User: How does a small helical protein grip a surface where charged groups, mostly acidic, sit among aromatic and greasy side chains? My target is a DUF3109 family protein from Bacteroidota, possibly just one domain of it.

Target sequence: MFEIHDILISDDLYERKFLCDLNSCKGACCVEGDSGAPLEEEECSKLEEIFSDVRPYMRPEGIKAVQEQGVFVVDSDNDLVTPLVNNRECAYVYFAKDGGTRCAIESAYKEGKIDWKKPISCELFPVRVTEYPTFTAVNVQFLDICESACSLGKALEIPVYKFLKDPLIKRFGKEWYTEMEKIAGG

Starting binder, 70 residues: SLKELLKDMREILQRILREMDARIRRRRRARRRNRGGDSGESEEEEEEEANRFLLRWRIFKELEALAAAQ

The predicted pose of the binder on its target:
Amino acid sequence: MFEIHDILISDDLYERKFLCDLNSCKGACCVEGDSGAPLEEEECSKLEEIFSDVRPYMRPEGIKAVQEQGVFVVDSDNDLVTPLVNNRECAYVYFAKDGGTRCAIESAYKEGKIDWKKPISCELFPVRVTEYPTFTAVNVQFLDICESACSLGKALEIPVYKFLKDPLIKRFGKEWYTEMEKIAGG
Amino acid sequence: SLKELLKDMREILQRILREMDARIRRRRRARRRNRGGDSGESEEEEEEEANRFLLRWRIFKELEALAAAQ
Repeated sequence: MFEIHDILISDDLYERKFLCDLNSCKGACCVEGDSGAPLEEEECSKLEEIFSDVRPYMRPEGIKAVQEQGVFVVDSDNDLVTPLVNNRECAYVYFAKDGGTRCAIESAYKEGKIDWKKPISCELFPVRVTEYPTFTAVNVQFLDICESACSLGKALEIPVYKFLKDPLIKRFGKEWYTEMEKIAGG
Repeated sequence: SLKELLKDMREILQRILREMDARIRRRRRARRRNRGGDSGESEEEEEEEANRFLLRWRIFKELEALAAAQ
């Protein structure tokens, strides 16, 4: 474990090799745990702006959840999260014919309807960021159903911090990521 | 050796943080599932755990700095 600017970082970001098959692993991150995806304030504003462009990609159940709860929710801990369908899956998820899960926000992005891919917390998977009052913790969460994705990353020798470079820079900034690279270089 | 001891302490602290993070995620998940079962005690317990951990980490960093000065 090491520290950069009050962010405590697991050695797993360097030592674990990761290449996620997004079709086989997305379902785990979108439906794992009975909580919505964490959102930044800017992302909540973005969701309000783009919802009409995302709606065509959503399941009827997800649309209903948004109508009843809003495009985002403030939970009892004052955390900003995506709404859930029946307290289970994210309202923005849909299911492909192959049984894989997909994000309606990302699908709208890939088709050029919007200029925002998906929440940063979803881009960071399996890296989990936990905010504490006086520091931030960065850990890697490995799910049993994602084990094949981790095994492939080990075979390709791609550490998690390299695989997730773009979302890590987006979340913590380029200066912070440069410090991560220095630690890897010894 | 002192270097080996510091390495072991760092690994222990990382394990403690990972376990603490997993417990807190489970508690937050359980609170969200149980909508009306919110407990301010759980939030205070999480803050206390985090503050105790940060103190341990800061003490370790001081020990590491003193060892490097030798």

Expert: It has to cover nonpolar patches while leaving polar groups with partners or water, here using two helices. All the structures and binding effects that follow come from computation, not measurement. Each mutant is compared with the template, meaning the best design so far.

User: Binder D21, in helix 1, hydrogen-bonds to target T130 and Y132 and rests against T130. Is D21M predicted to harm or help the complex?

Expert: Harm it. The mutant has no reliably modelled placement on the target. Methionine cannot reproduce a carboxylate's hydrogen bonds, so this spot probably needs a polar partner.

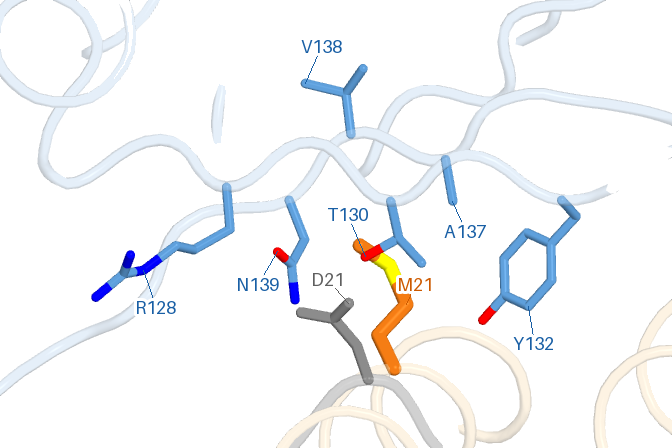
D21M beside target R128, T130, Y132 and N139, with the old side chain gray, the new one orange and target residues blue. Only one of the repeated predictions is pictured each time, with dashes for its possible hydrogen bonds; the text counts only contacts that most of the models share.

User: Binder L54, in helix 2, lies against target F135. If L54R were built, would it be expected to beat the template?

Expert: Probably not; they would be even. Arginine still touches F135 and forms salt bridges with target E3 and D6, but binder R58 loses its bridge to D6, and R33 its bridge to target D34. The gains and losses may cancel.

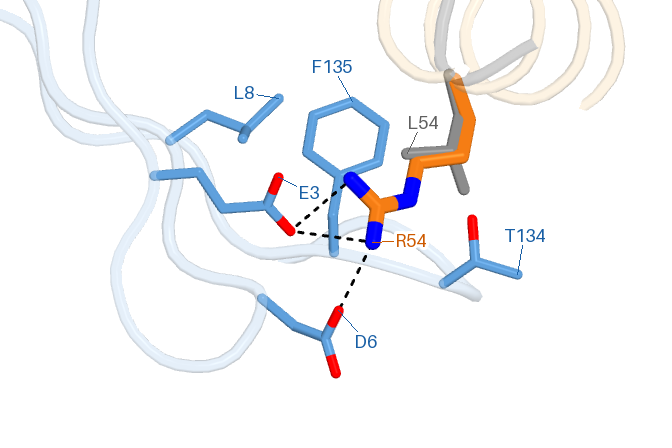
L54R with target E3, D6 and F135.

User: I'm deciding whether to order M20E. Binder M20, in helix 1, leans on target Y132. Is predicted binding better or worse?

Expert: Worse, and no dependable pose emerges. Putting a charge against an aromatic ring likely sacrifices hydrophobic contact and costs the glutamate some of its water.

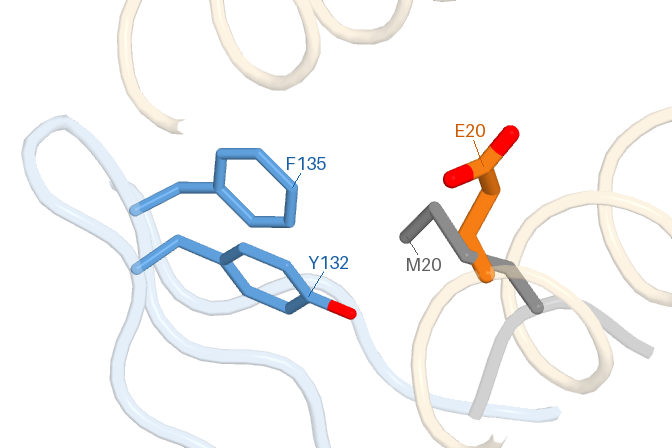
M20E with target Y132 and F135.

User: Binder Q14, in helix 1, touches target M1, S10 and D11, hydrogen-bonding to the backbones of M1 and D11. Is Q14N harmful or helpful in the models?

Expert: Helpful, by a large margin, so it becomes the template. Asparagine keeps the D11 backbone bond and contact with M1, trading the M1 backbone bond for one to S10. Binder F53 gains target F135 as L17 leaves it, while D21 gains target N139 and drops its Y132 bond. An amide one carbon shorter may let the helix seat better.

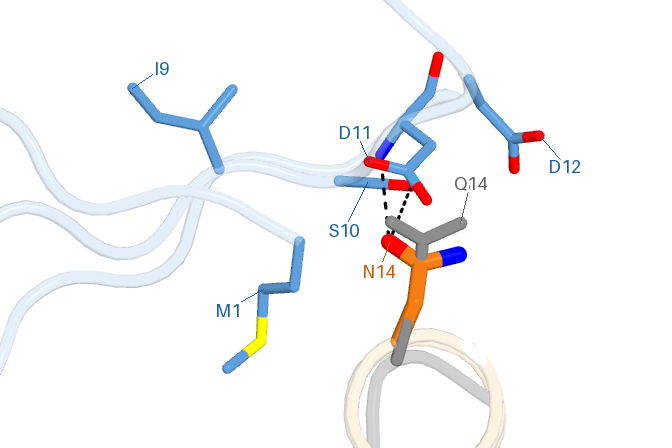
Q14N with target M1, S10 and D11.

User: Binder E43, in helix 2, sits near target D77, another negative charge. Would E43R be expected to outdo the new template?

Expert: Most likely, yes, and it is carried forward alongside Q14N. Arginine lies against D77 and hydrogen-bonds to its backbone. Relief of repulsion and the new bond could both contribute.

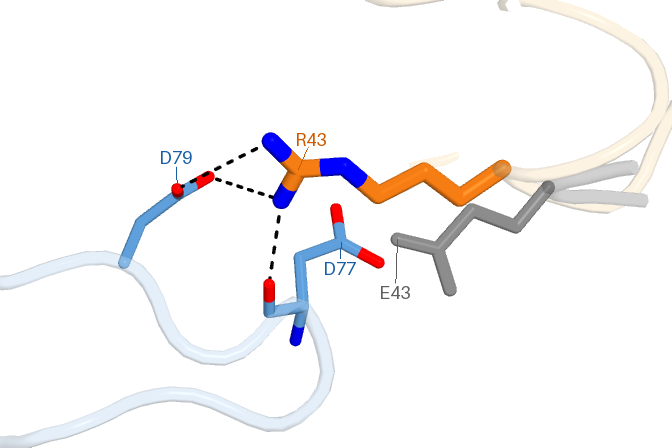
E43R with target D77 and D79.

User: Suppose I order W57N. Binder W57, in helix 2, covers target M1, F2, E3 and L8 and hydrogen-bonds to E3. Does predicted binding rise or fall?

Expert: It falls. Asparagine retains M1 and the E3 bond but no longer reaches F2 or L8, and binder R58 loses its bridge to E3. Since the hydrogen bond survives, the broad indole surface is probably what is missed.

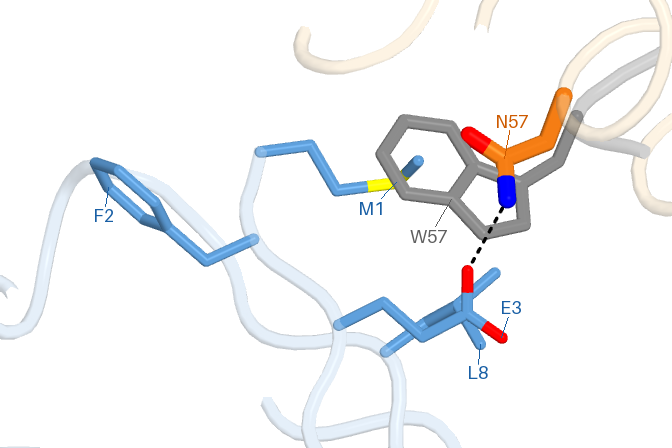
W57N with target M1, F2, E3 and L8.

User: In the current template, binder L54 touches target T134 as well as F135. Is L54R predicted to hurt or help here?

Expert: It hurts. Arginine again bridges to E3 and D6 and keeps F135, but T134 contact goes, and binder D21 loses its salt bridge to target R128. A swap that was neutral earlier may cost more now that leucine has more to hold.

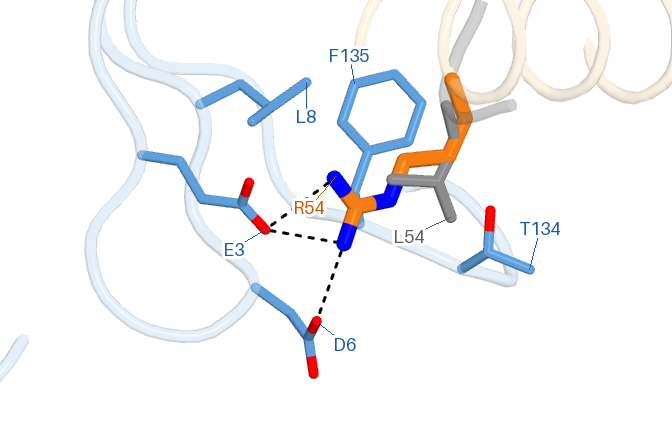
L54R with target E3, D6, T134 and F135.

User: Binder R18, in helix 1, forms a salt bridge with target D12. Would R18K come out ahead in the predictions?

Expert: Probably not; they are about level, so arginine stays. Lysine rests against D12 and preserves the bridge, suggesting that either positive group serves.

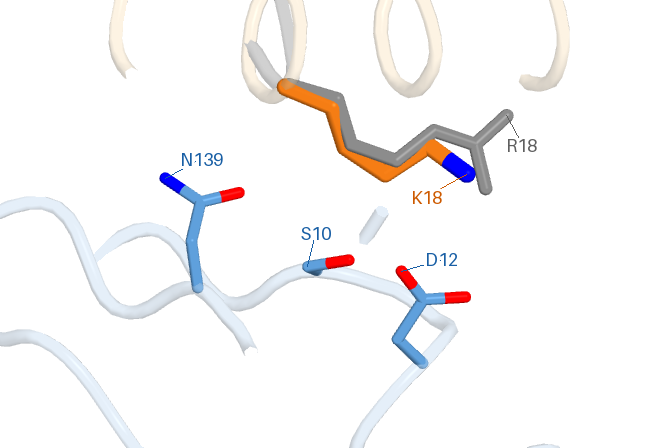
R18K with target S10, D12 and N139.

User: I'm weighing an order for R10L. Binder R10, in helix 1, hydrogen-bonds to the backbone of target M1. Is it expected to bind better or worse?

Expert: Far worse, with no trustworthy docking arrangement. Leucine's side chain cannot donate a hydrogen bond, so the loss may remove an anchor at the start of the target chain.

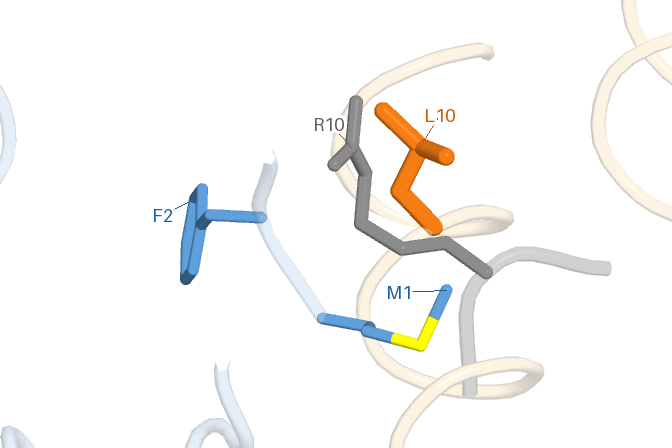
R10L overlaid on the template's pose, with target M1 and F2.

User: Binder A50, in helix 2, sits against target Y132 and F135. Is A50L harmful or helpful to the modelled complex?

Expert: Very harmful. Leucine touches both rings, but binder D21 slips away from target R128 and N139, and L17 from S10, despite some new polar contacts elsewhere. The extra bulk plausibly wedges the binder out of position.

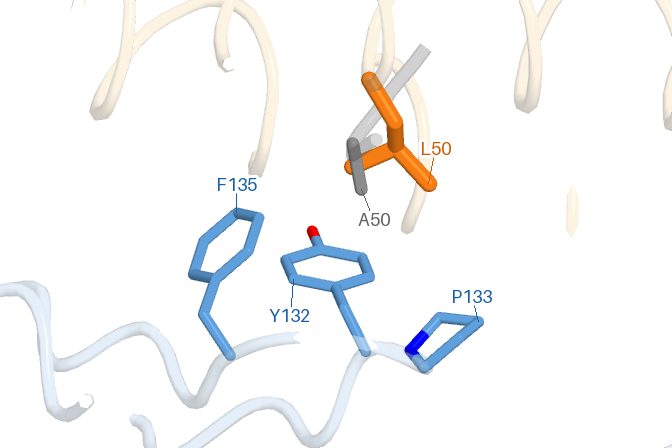
A50L with target Y132, P133 and F135.

User: Binder R25, in helix 1, touches target D34, Q141 and the likewise positive R128. If built, would R25E be predicted to surpass the template?

Expert: Probably not; it would fall short. Glutamate touches R128 without forming a salt bridge and gives up D34 and Q141, while binder R27 loses its bridge to target D77. With acidic D34 nearby, reversing the charge may just exchange one repulsion for another.

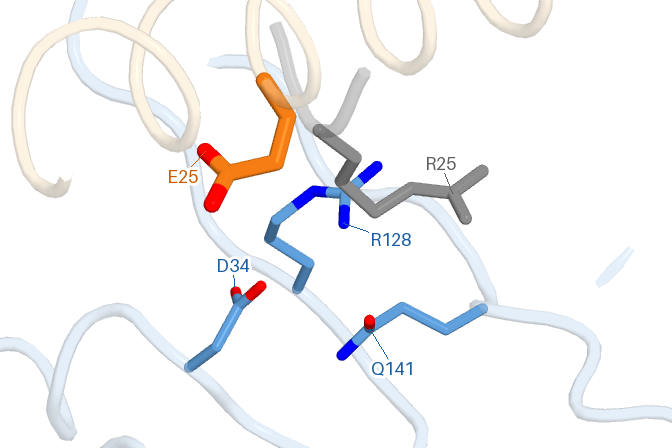
R25E with target D34, R128 and Q141.

User: What about ordering E46D? Binder E46, in helix 2, only grazes target Y132. Does computed binding improve or drop?

Expert: It drops. Aspartate makes no lasting target contact, and binder D21, R25 and R27 each lose an interaction. So faint an original contact hardly explains this, though aspartate's lower helix propensity could matter.

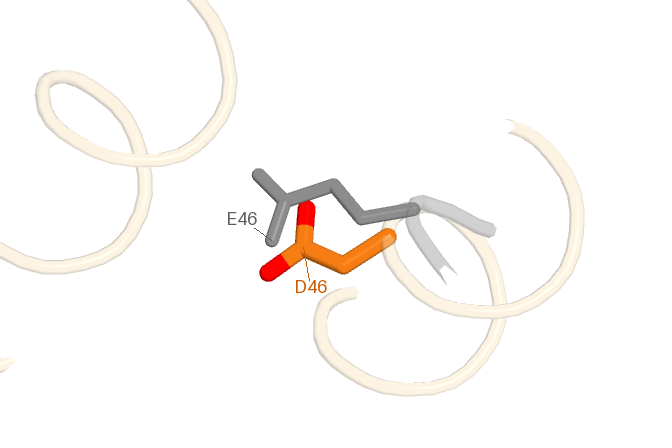
E46D, with no target residue close enough to be drawn.

User: Binder R29, in helix 1, has a salt bridge to target D34. Do the predictions make R29Y harmful or helpful?

Expert: Neither; it is roughly neutral and is not kept. Tyrosine lies against D34, and binder F53 loses contact with target F135. The bridge seems dispensable, perhaps because water already weakens it.

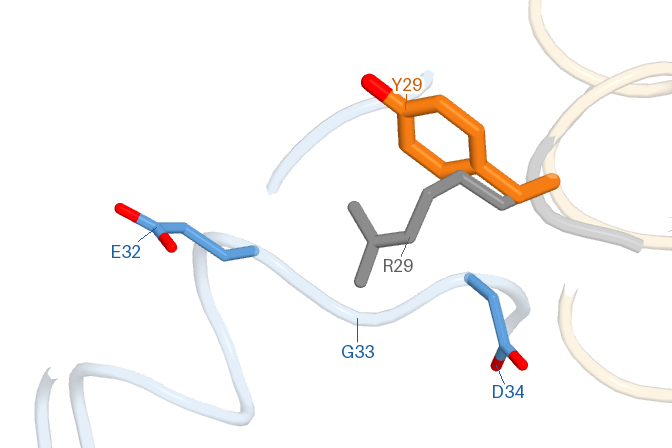
R29Y with target E32, G33 and D34.

User: Binder L13, in helix 1, just brushes target M1. Would L13F be expected to beat the template?

Expert: Probably not; they would tie, leaving the template unchanged. Phenylalanine settles against M1 and binder L17 gains target L8 and I9, but binder F53 loses F135 and W57 loses F2. Packing appears to be redistributed with no net benefit.

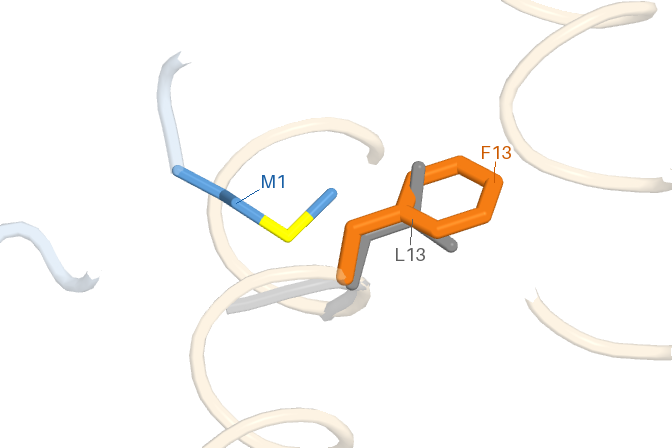
L13F with target M1.

User: I'm considering an order for F53W. Binder F53, in helix 2, nestles among target M1, L8 and F135. Is predicted binding better or worse?

Expert: Much worse, and the complex cannot be placed with confidence. The larger indole probably overfills a space that accommodates a phenyl ring.

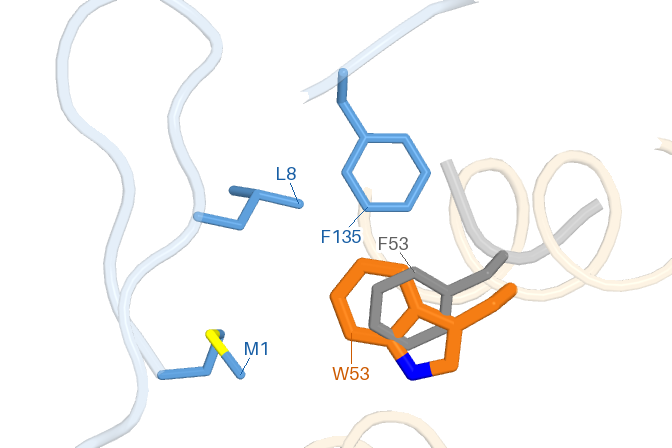
F53W with target M1, L8 and F135.

User: Which design is best overall?

Expert: The one carrying Q14N and E43R. It has a confidently modelled interface and is predicted to bind far better than the starting design.

Final sequence: SLKELLKDMREILNRILREMDARIRRRRRARRRNRGGDSGESREEEEEEANRFLLRWRIFKELEALAAAQ

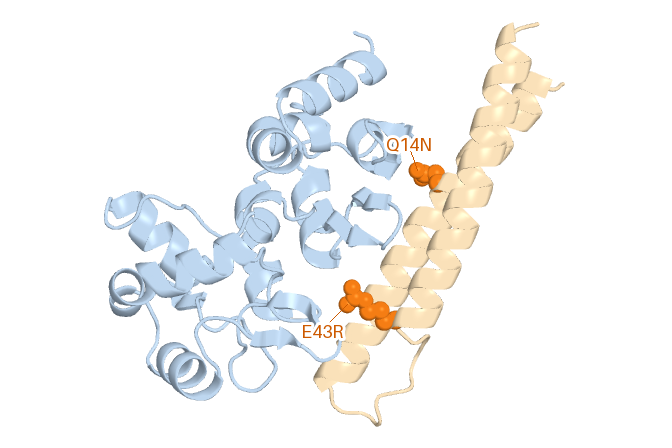
The final complex, with the target pale blue, the binder pale orange and side chains that differ from the start as orange spheres.

User: So what does this target want from a binder?

Expert: The predictions favor closely fitted nonpolar side chains over target M1, F2, L8, Y132 and F135. On the binder, that means methionine at 20, a small alanine at 50, phenylalanine at 53, leucine at 54 and the broad tryptophan at 57.

Around that core, they favor binder R10 reaching the target's M1 backbone, a short amide at 14 by D11, and aspartate at 21 near R128. The acidic surroundings suit positive side chains, with binder R43 at target D77, R25 by D34, and arginine or lysine at 18 facing D12. Binder positions 13 and 29 tolerate the aromatic replacements tried.

The changes to avoid on the binder are extra bulk at 50 or 53, shortening at 46 or 57, charge at 20, a negative charge at 25 or 43, and greasy substitutes at 10 or 21. New salt bridges, as at 54, bring no predicted gain when existing contacts are lost along the way.